# Tuning a minibinder against a MarR-type protein, swap by swap

The target is an HTH marR-type domain-containing protein from Paracoccaceae.

Target sequence: MSMTHDNRAARHALIWTAACELGEFTYADLAARAEVSLSTVQNVVKAWLRQERAVELDKGPKRALRFRVVADGQVPAELRADGRKRRAETAQGNCWTAMRRLRSFTPTDIAAHASTDTCEVRRDFAQSYCQMLSRAGYLHVLKKALPGRREATYRLARNSGPLAPVERRVRAVYDPNESQITHVAGGL

Starting minibinder: HHGEPREVELNIPLDPARPLSDEQQEELIMAELNRARREYGMTQLLDITVVSGGDHLHLTVIYRQ

Structure prediction before any mutation:
């Protein structure tokens, strides 16, 4: 038996997959298919309803609540107790959160403050992320790195919000007949 | 007869109060790339990367004139 019981996002995705396979379901149907407790299913479906990713149907003959999912996209977000969407814990997200809290920081500082029991952040990762964000205008360099002697020191220059900036590669289609780019696609 | 690769950085401001879908962001990127292509005389696009956050898209474009 695997001891990795805390993979919350993977379990949530399995419950969503089960709901899509059932089409229409009660709490009991989904709990049985996904092999999870009734209380887990009730909490998960409640979050889907709030996000309009599930709808409640008319009650069946036994007065059981029935539901259908809106299966037109990715797995819905989980919700926190305050009703806000739960973001999956990521190394970049943890780094960004630390940068928003600290007055100034080195990559070592970021790695230490961003690391959690479930998400280790190595110094080289933090260093690469600081360099990317500095190039993109999110950080000011307060002190330049001196290789072999000291790390760079940064501060946040641009606090755009709680979501970590991310890099993605983009493809473009150029149509020489129209002399322009006619389509752009790129995602993570 | 292609020139040396060059780099340009572009910024597209976003309204954090009005999040855009991926498709809407792609349309903004497309429009900005076409504007920049004409402005910088790009004949070949070599690489396009985007750093996206809540209040802007930062594009790095590697190109030849």
């Amino acid at each position: 038996m695997s001891m990795t019981h805390d993979n919350r996002a993977a379990r949530h995705a399995l419950i969503w997959t089960a709901a899509c396979e059932l089409g229409e379901f009660t709490y009991a149907d989904l709990a049985a298919r996904a092999e999870v407790s009734l209380s887990t299913v009730q909490n998960v479906v409640k979050a889907w309803l709030r996000q309009e990713r599930a709808v409640e149907l008319d009650k069946g003959p036994k007065r059981a609540l029935r539901f259908r999912v809106v299966a037109d996209g990715q797995v819905p977000a989980e919700l926190r107790a305050d009703g806000r969407k739960r973001r999956a814990e990521t190394a970049q997200g943890n780094c960004w959160t630390a940068m928003r809290r600290l007055r100034s920081f080195t990559p070592t500082d970021i790695a230490a403050h961003a690391s959690t029991d479930t998400c280790e952040v190595r110094r080289d990762f933090a260093q690469s992320y600081c360099q990317m964000l500095s190039r993109a205008g999110y950080l000011h360099v307060l002190k330049k790195a001196l290789p072999g002697r000291r790390e760079a020191t940064y501060r946040l220059a641009r606090n755009s919000g709680p979501l970590a900036p991310v890099e993605r590669r983009v493809r473009a289609v150029y149509d020489p007949n129209e002399s322009q780019i006619t389509h752009v696609a790129g995602g993570l | 007869h292609h020139g040396e690769p060059r780099e340009v950085e572009l910024n597209i401001p976003l309204d954090p109060a009005r999040p855009l879908s991926d498709e809407q962001q792609e349309e903004l990127i497309m429009a900005e790339l076409n504007r920049a292509r004409r402005e910088y005389g790009m004949t070949q696009l070599l690489d396009i990367t985007v750093v996206s956050g809540g209040d802007h898209l930062h594009l790095t474009v590697i190109y030849r004139q």

All structures and binding changes here are computed by a model that judges predicted interfaces, rather than measured.

## 1. T49R

T49R, in the binder's second strand, is predicted to be helpful. The threonine lies against the target's E167 and R169, and the arginine keeps the contact with E167. Its positive charge probably suits that glutamate well enough to offset the like charge of nearby R169. This variant becomes the template, the design on which further swaps are made.

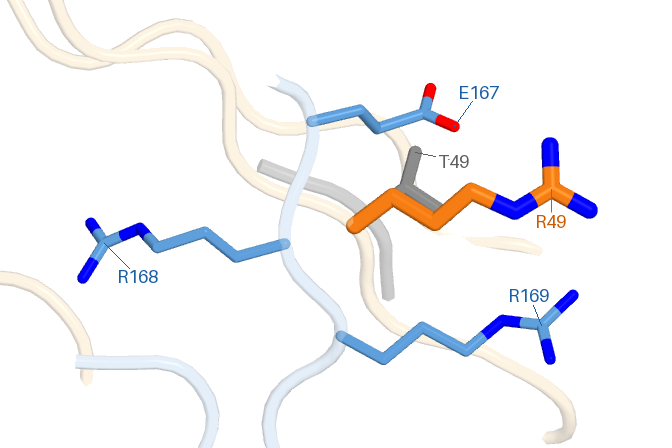
T49R beside target E167, R168 and R169, with the old side chain in gray, the new one in orange and target residues in blue. These views use one predicted model apiece and draw its polar contacts as dashes; the text goes by what most predictions agree on, which may be fewer bonds.

## 2. G54P

With G54P, predicted binding is improved. The loop glycine only grazes the target's Y138 and R158, whereas proline nestles against both and G137. Binder S52 gains a hydrogen bond to target R168, and binder H56 gains one to the backbone of target R135. Proline may both add contact surface and stiffen the loop in a useful shape. It joins the template.

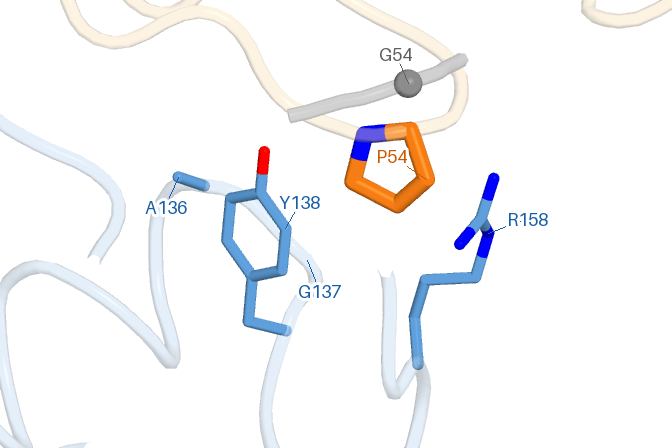
G54P near target G137, Y138 and R158, with the old binder laid onto the new pose.

## 3. E26L

E26L, in the binder's helix, leaves predicted binding unchanged. Glutamate touches the target's V184, and leucine extends that contact to A185 and L188. However, binder D22 and I29 lose their contacts with this same nonpolar patch, which may cancel the gain. The template keeps E26.

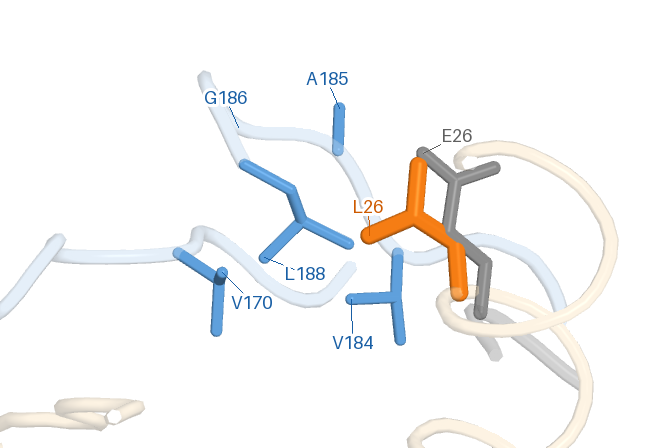
E26L alongside target V184, A185 and L188.

## 4. M30R

The helix swap M30R is predicted to be harmless. Like methionine, arginine lies along the target from I181 to V184, and it adds a hydrogen bond to the I181 backbone. Its long hydrocarbon stem seems to substitute for methionine, with no net benefit from the new bond. M30 stays.

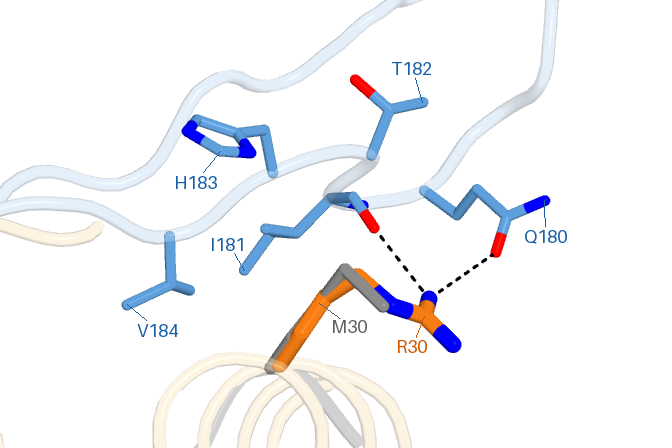
M30R beside the target stretch from Q180 to V184.

## 5. N34Q

N34Q makes a far poorer predicted binder. In the template, this helix asparagine rests against the target's Q180 and I181 and hydrogen-bonds to the I181 backbone. Glutamine carries the same amide one carbon farther out, which may spoil a close fit, but the model cannot place this variant reliably, so its contacts are unknown. The swap is dropped.

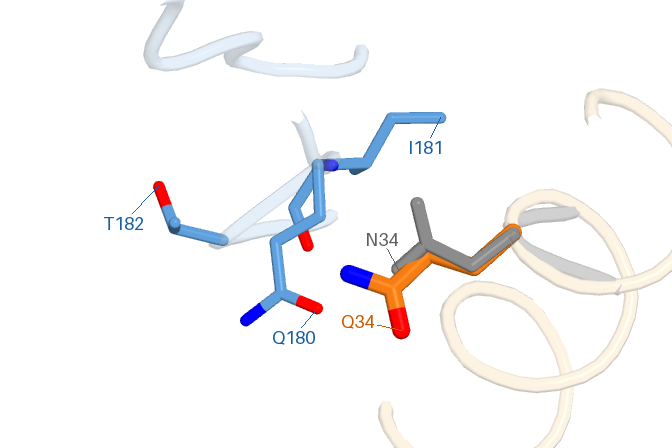
N34Q near target Q180, I181 and T182, with the variant laid onto the earlier design's pose.

## 6. I48E

Predicted binding is reduced by I48E. This second-strand position pairs with target V170 through a backbone hydrogen bond, and isoleucine also presses its side chain against that valine. Glutamate keeps the bond but loses the packing, suggesting that a charged group is a poor replacement at this hydrophobic spot. The template retains I48.

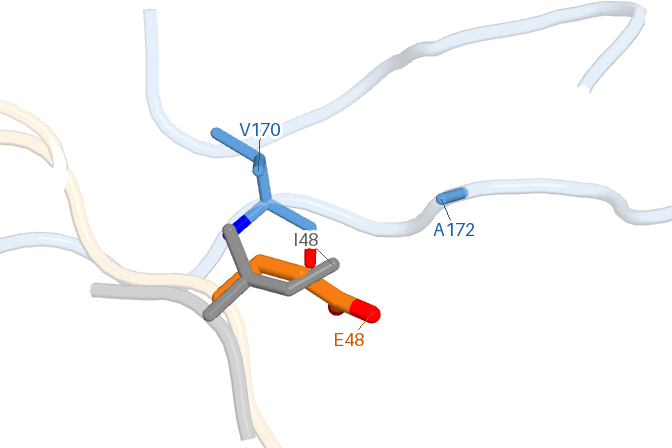
I48E next to target V170 and A172.

## 7. H56A

H56A, in the third strand, is predicted to be harmful. Histidine hydrogen-bonds to the backbone of the target's R135 and leans on A136, while alanine makes no lasting contact. Binder H58 also loses touch with target R135. A methyl group is probably too short to reach this target helix, and H56 is kept.

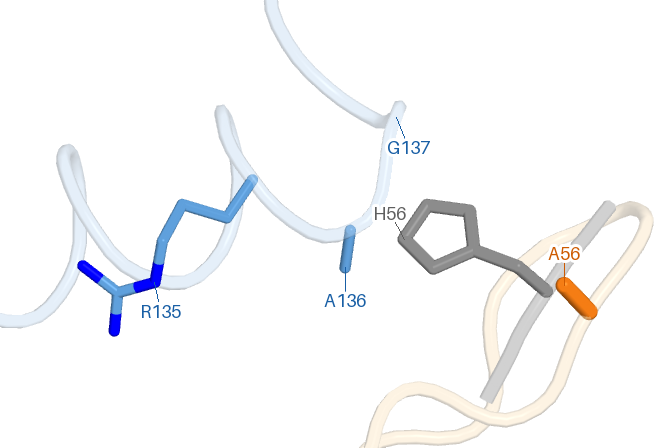
H56A with target R135, A136 and G137.

## 8. R49H and V51I

When R49H and V51I are made together in the second strand, predicted binding is greatly reduced. The template's R49 forms a salt bridge with target E167, and its V51 sits against target M132, A136 and E167. The variant has no trustworthy bound arrangement to compare. Losing the positive charge or crowding position 51 could each matter, but the effects cannot be separated. Neither swap is kept.

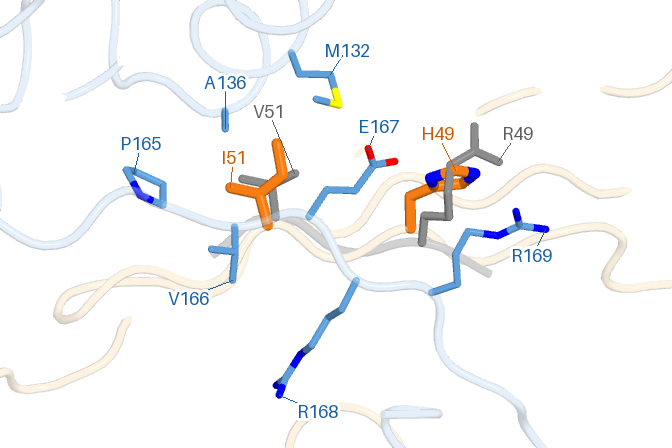
R49H and V51I among target M132, A136, E167 and R169.

## 9. V51A

V51A is predicted to be harmless. Alanine only brushes target M132, A136 and E167, where valine fits closely, and a salt bridge between binder E9 and target R135 disappears. The contacts do not explain why these losses cost so little, but valine's bulk seems dispensable. With nothing gained, the template keeps V51.

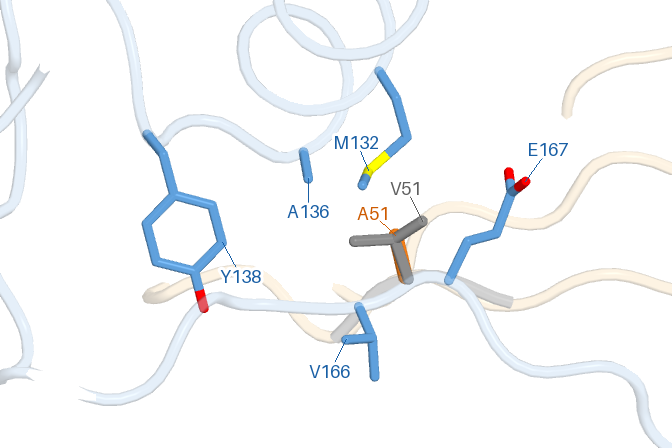
V51A facing target M132, A136 and E167.

## 10. N34Q and R37S

Combining N34Q with R37S in the helix gives a poorer predicted binder. Glutamine keeps the hydrogen bond to the target's I181 backbone and the contact with Q180, but not the packing against I181. Serine gives up arginine's contacts with target Y174 and I181, and binder L33 loses I181 too.

The setback is smaller than with N34Q alone, perhaps because serine leaves room for the longer glutamine. Both swaps are set aside.

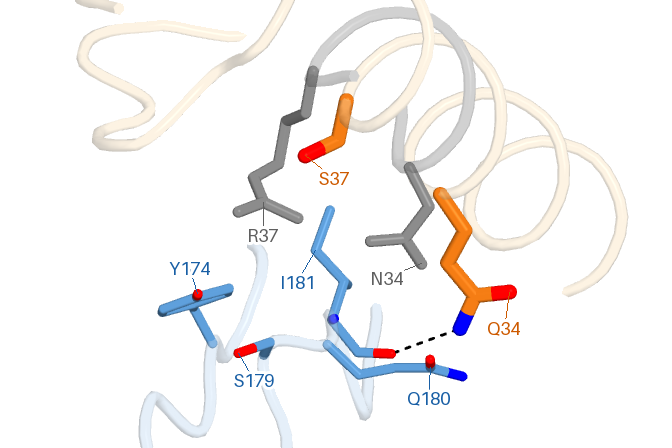
N34Q and R37S near target Y174, Q180 and I181.

## 11. I48L

I48L is predicted to be harmful. Leucine preserves both the backbone bond and the side-chain contact with target V170, so the local contacts offer no explanation. Farther away, binder D22, R37 and S52 lose contacts with target L188, I181 and R168, respectively. Isoleucine's branching near the backbone, which suits strands, may seat the binder better. I48 remains.

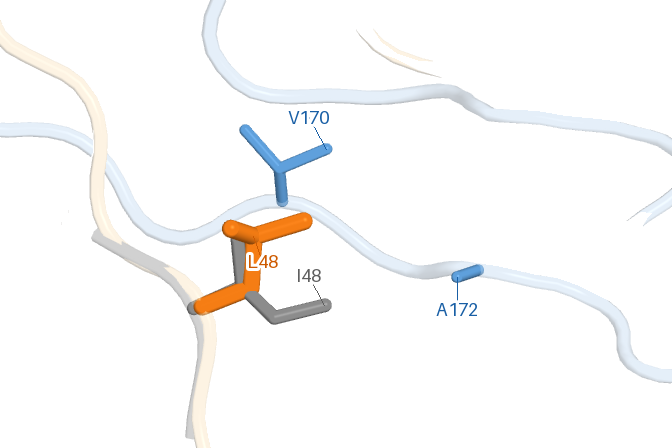
I48L beside target V170 and A172.

## 12. Q25K and E26L

The helix variant carrying Q25K and E26L is a better predicted binder. Position 25 trades a hydrogen bond to target R168 for contact with target L188, while leucine spreads across the target's V184, A185 and L188. Binder I29 and V50 also meet L188, although binder V50 and S52 let go of R168.

A nonpolar cluster around target L188 plausibly outweighs the lost bonds. Since E26L alone changes little, Q25K seems to matter, either by itself or in partnership with the leucine. Both enter the template.

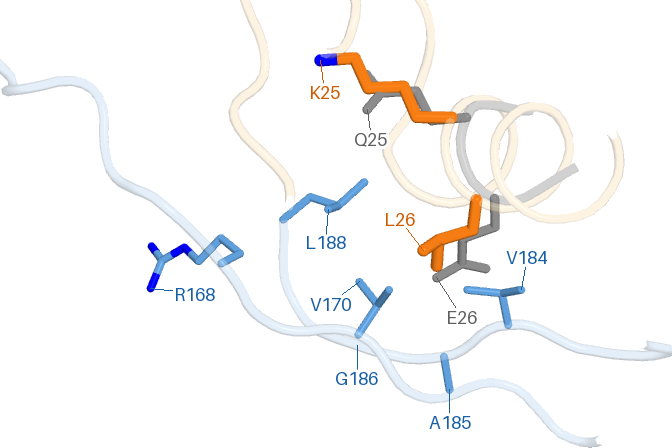
Q25K and E26L with target R168, V184, A185 and L188.

## 13. D22E and G53N

Predicted binding is reduced with D22E in the helix and G53N in the loop. Both original residues only skim the target. Glutamate now contacts target L188 and hydrogen-bonds to its backbone, while asparagine bonds to the backbone of the target's A136 and touches Y138.

Meanwhile, binder P54 loses target G137 and Y138, and binder H56 moves its hydrogen bond from target R135 to A136. The new bonds may come at the expense of the loop's fit, though neither swap can be singled out. The template stays as it is.

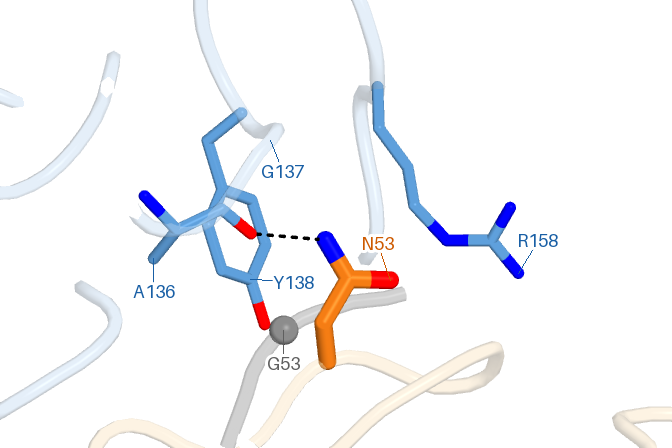
G53N near target A136, G137 and Y138.

## 14. M30R and T43R

With M30R and T43R together, predicted binding is unchanged. R30 again follows the target from I181 to V184 and bonds to the I181 backbone. Binder position 43, in the second strand, has no persistent target contact as either threonine or arginine. Neither swap is carried forward.

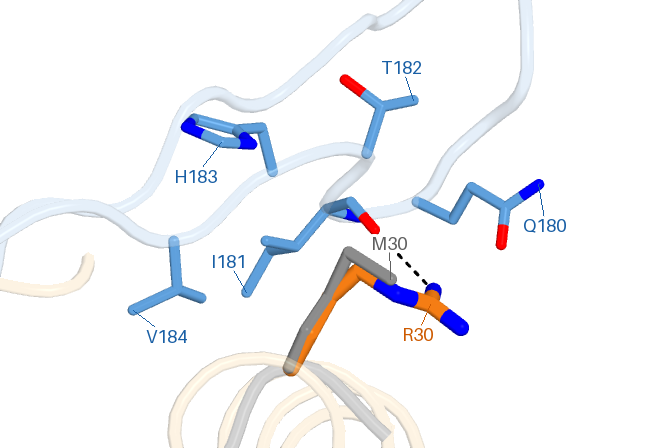
M30R along target I181, T182, H183 and V184.

## 15. K25F and L33Y

The helix swaps K25F and L33Y are predicted to be very harmful as a pair. In the template, lysine lies against target L188 and leucine against target I181. Aromatic rings may be too bulky or rigid for one or both sites, but the model finds no dependable placement for the variant, leaving the cause open. Both are dropped.

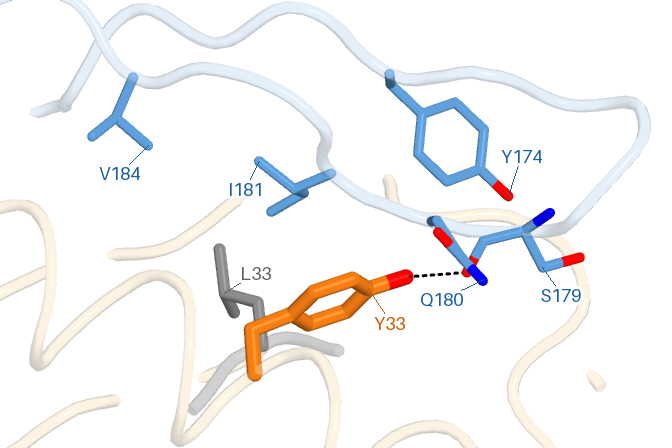
L33Y near target Y174, I181 and V184.

## 16. P54L

P54L yields a poorer predicted binder. Leucine keeps the contact with the target's R158 but loses G137 and Y138. Binder D55 gains a salt bridge to R158, while binder H56 loses its bond to the target's R135 backbone. With both glycine and leucine faring worse, proline's compact, constrained ring looks like the useful feature. P54 stays.

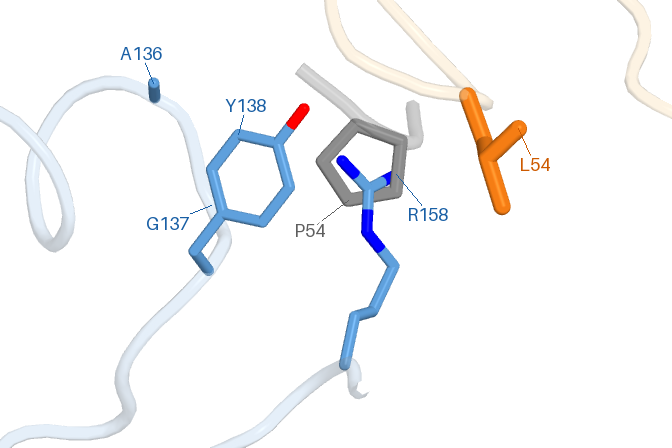
P54L beside target G137, Y138 and R158.

## 17. T43R

On its own, T43R is predicted to be harmless. Neither side chain engages the target steadily from this strand position, so the added charge presumably has little to act on. The template keeps T43.

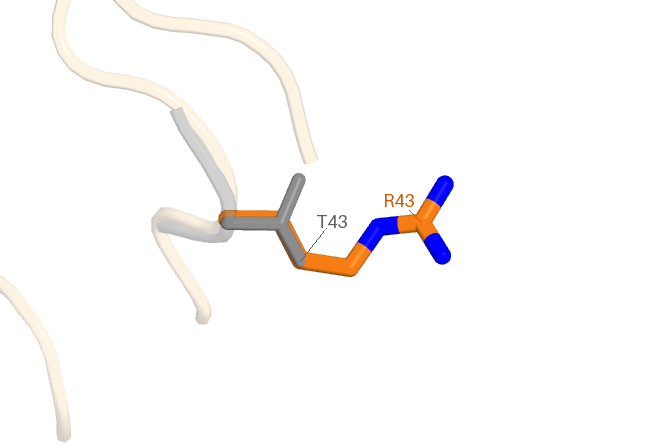
T43R, with no target residue close enough to be drawn.

## What this target wants from a binder

The best design carries Q25K, E26L, T49R and G54P, and is a far better predicted binder than the starting one, with a confidently modelled interface.

Final sequence: HHGEPREVELNIPLDPARPLSDEQKLELIMAELNRARREYGMTQLLDIRVVSGPDHLHLTVIYRQ

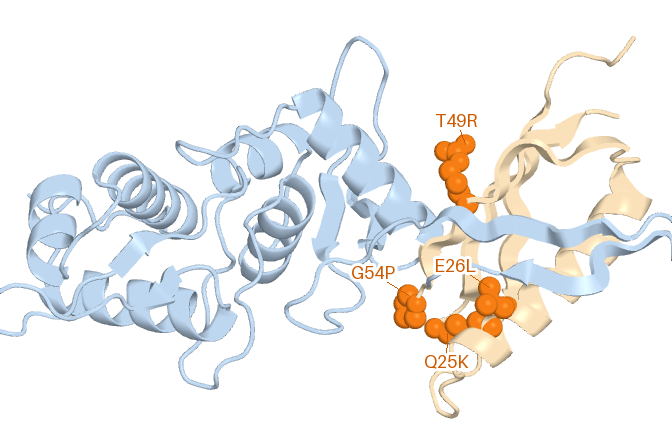
The whole final complex, with the target in pale blue, the binder in pale orange and the side chains changed from the start as orange spheres.

The predictions favor a binder strand that pairs with the target's backbone, I48 with target V170 and V50 with target R168. Position 48 does better with isoleucine than with glutamate or even leucine. Arginine at 49 complements target E167, while position 51 tolerates a side chain as small as alanine.

Along the binder's helix, they favor K25 and L26 together, gathered with I29 around target L188. Position 30 accepts a long side chain, either methionine or arginine. Binder L33, N34 and R37 surround target I181 and are best left together, with the shorter amide at 34.

In the binder's loop and third strand, the predictions favor proline at 54 against target G137, Y138 and R158, and histidine at 56 reaching the backbone of target R135.

They weigh most heavily against N34Q alone, K25F with L33Y, and R49H with V51I, and they also disfavor D22E with G53N. Extra hydrogen bonds do not reliably improve predicted binding here, so each new contact is worth checking against what its neighbors lose.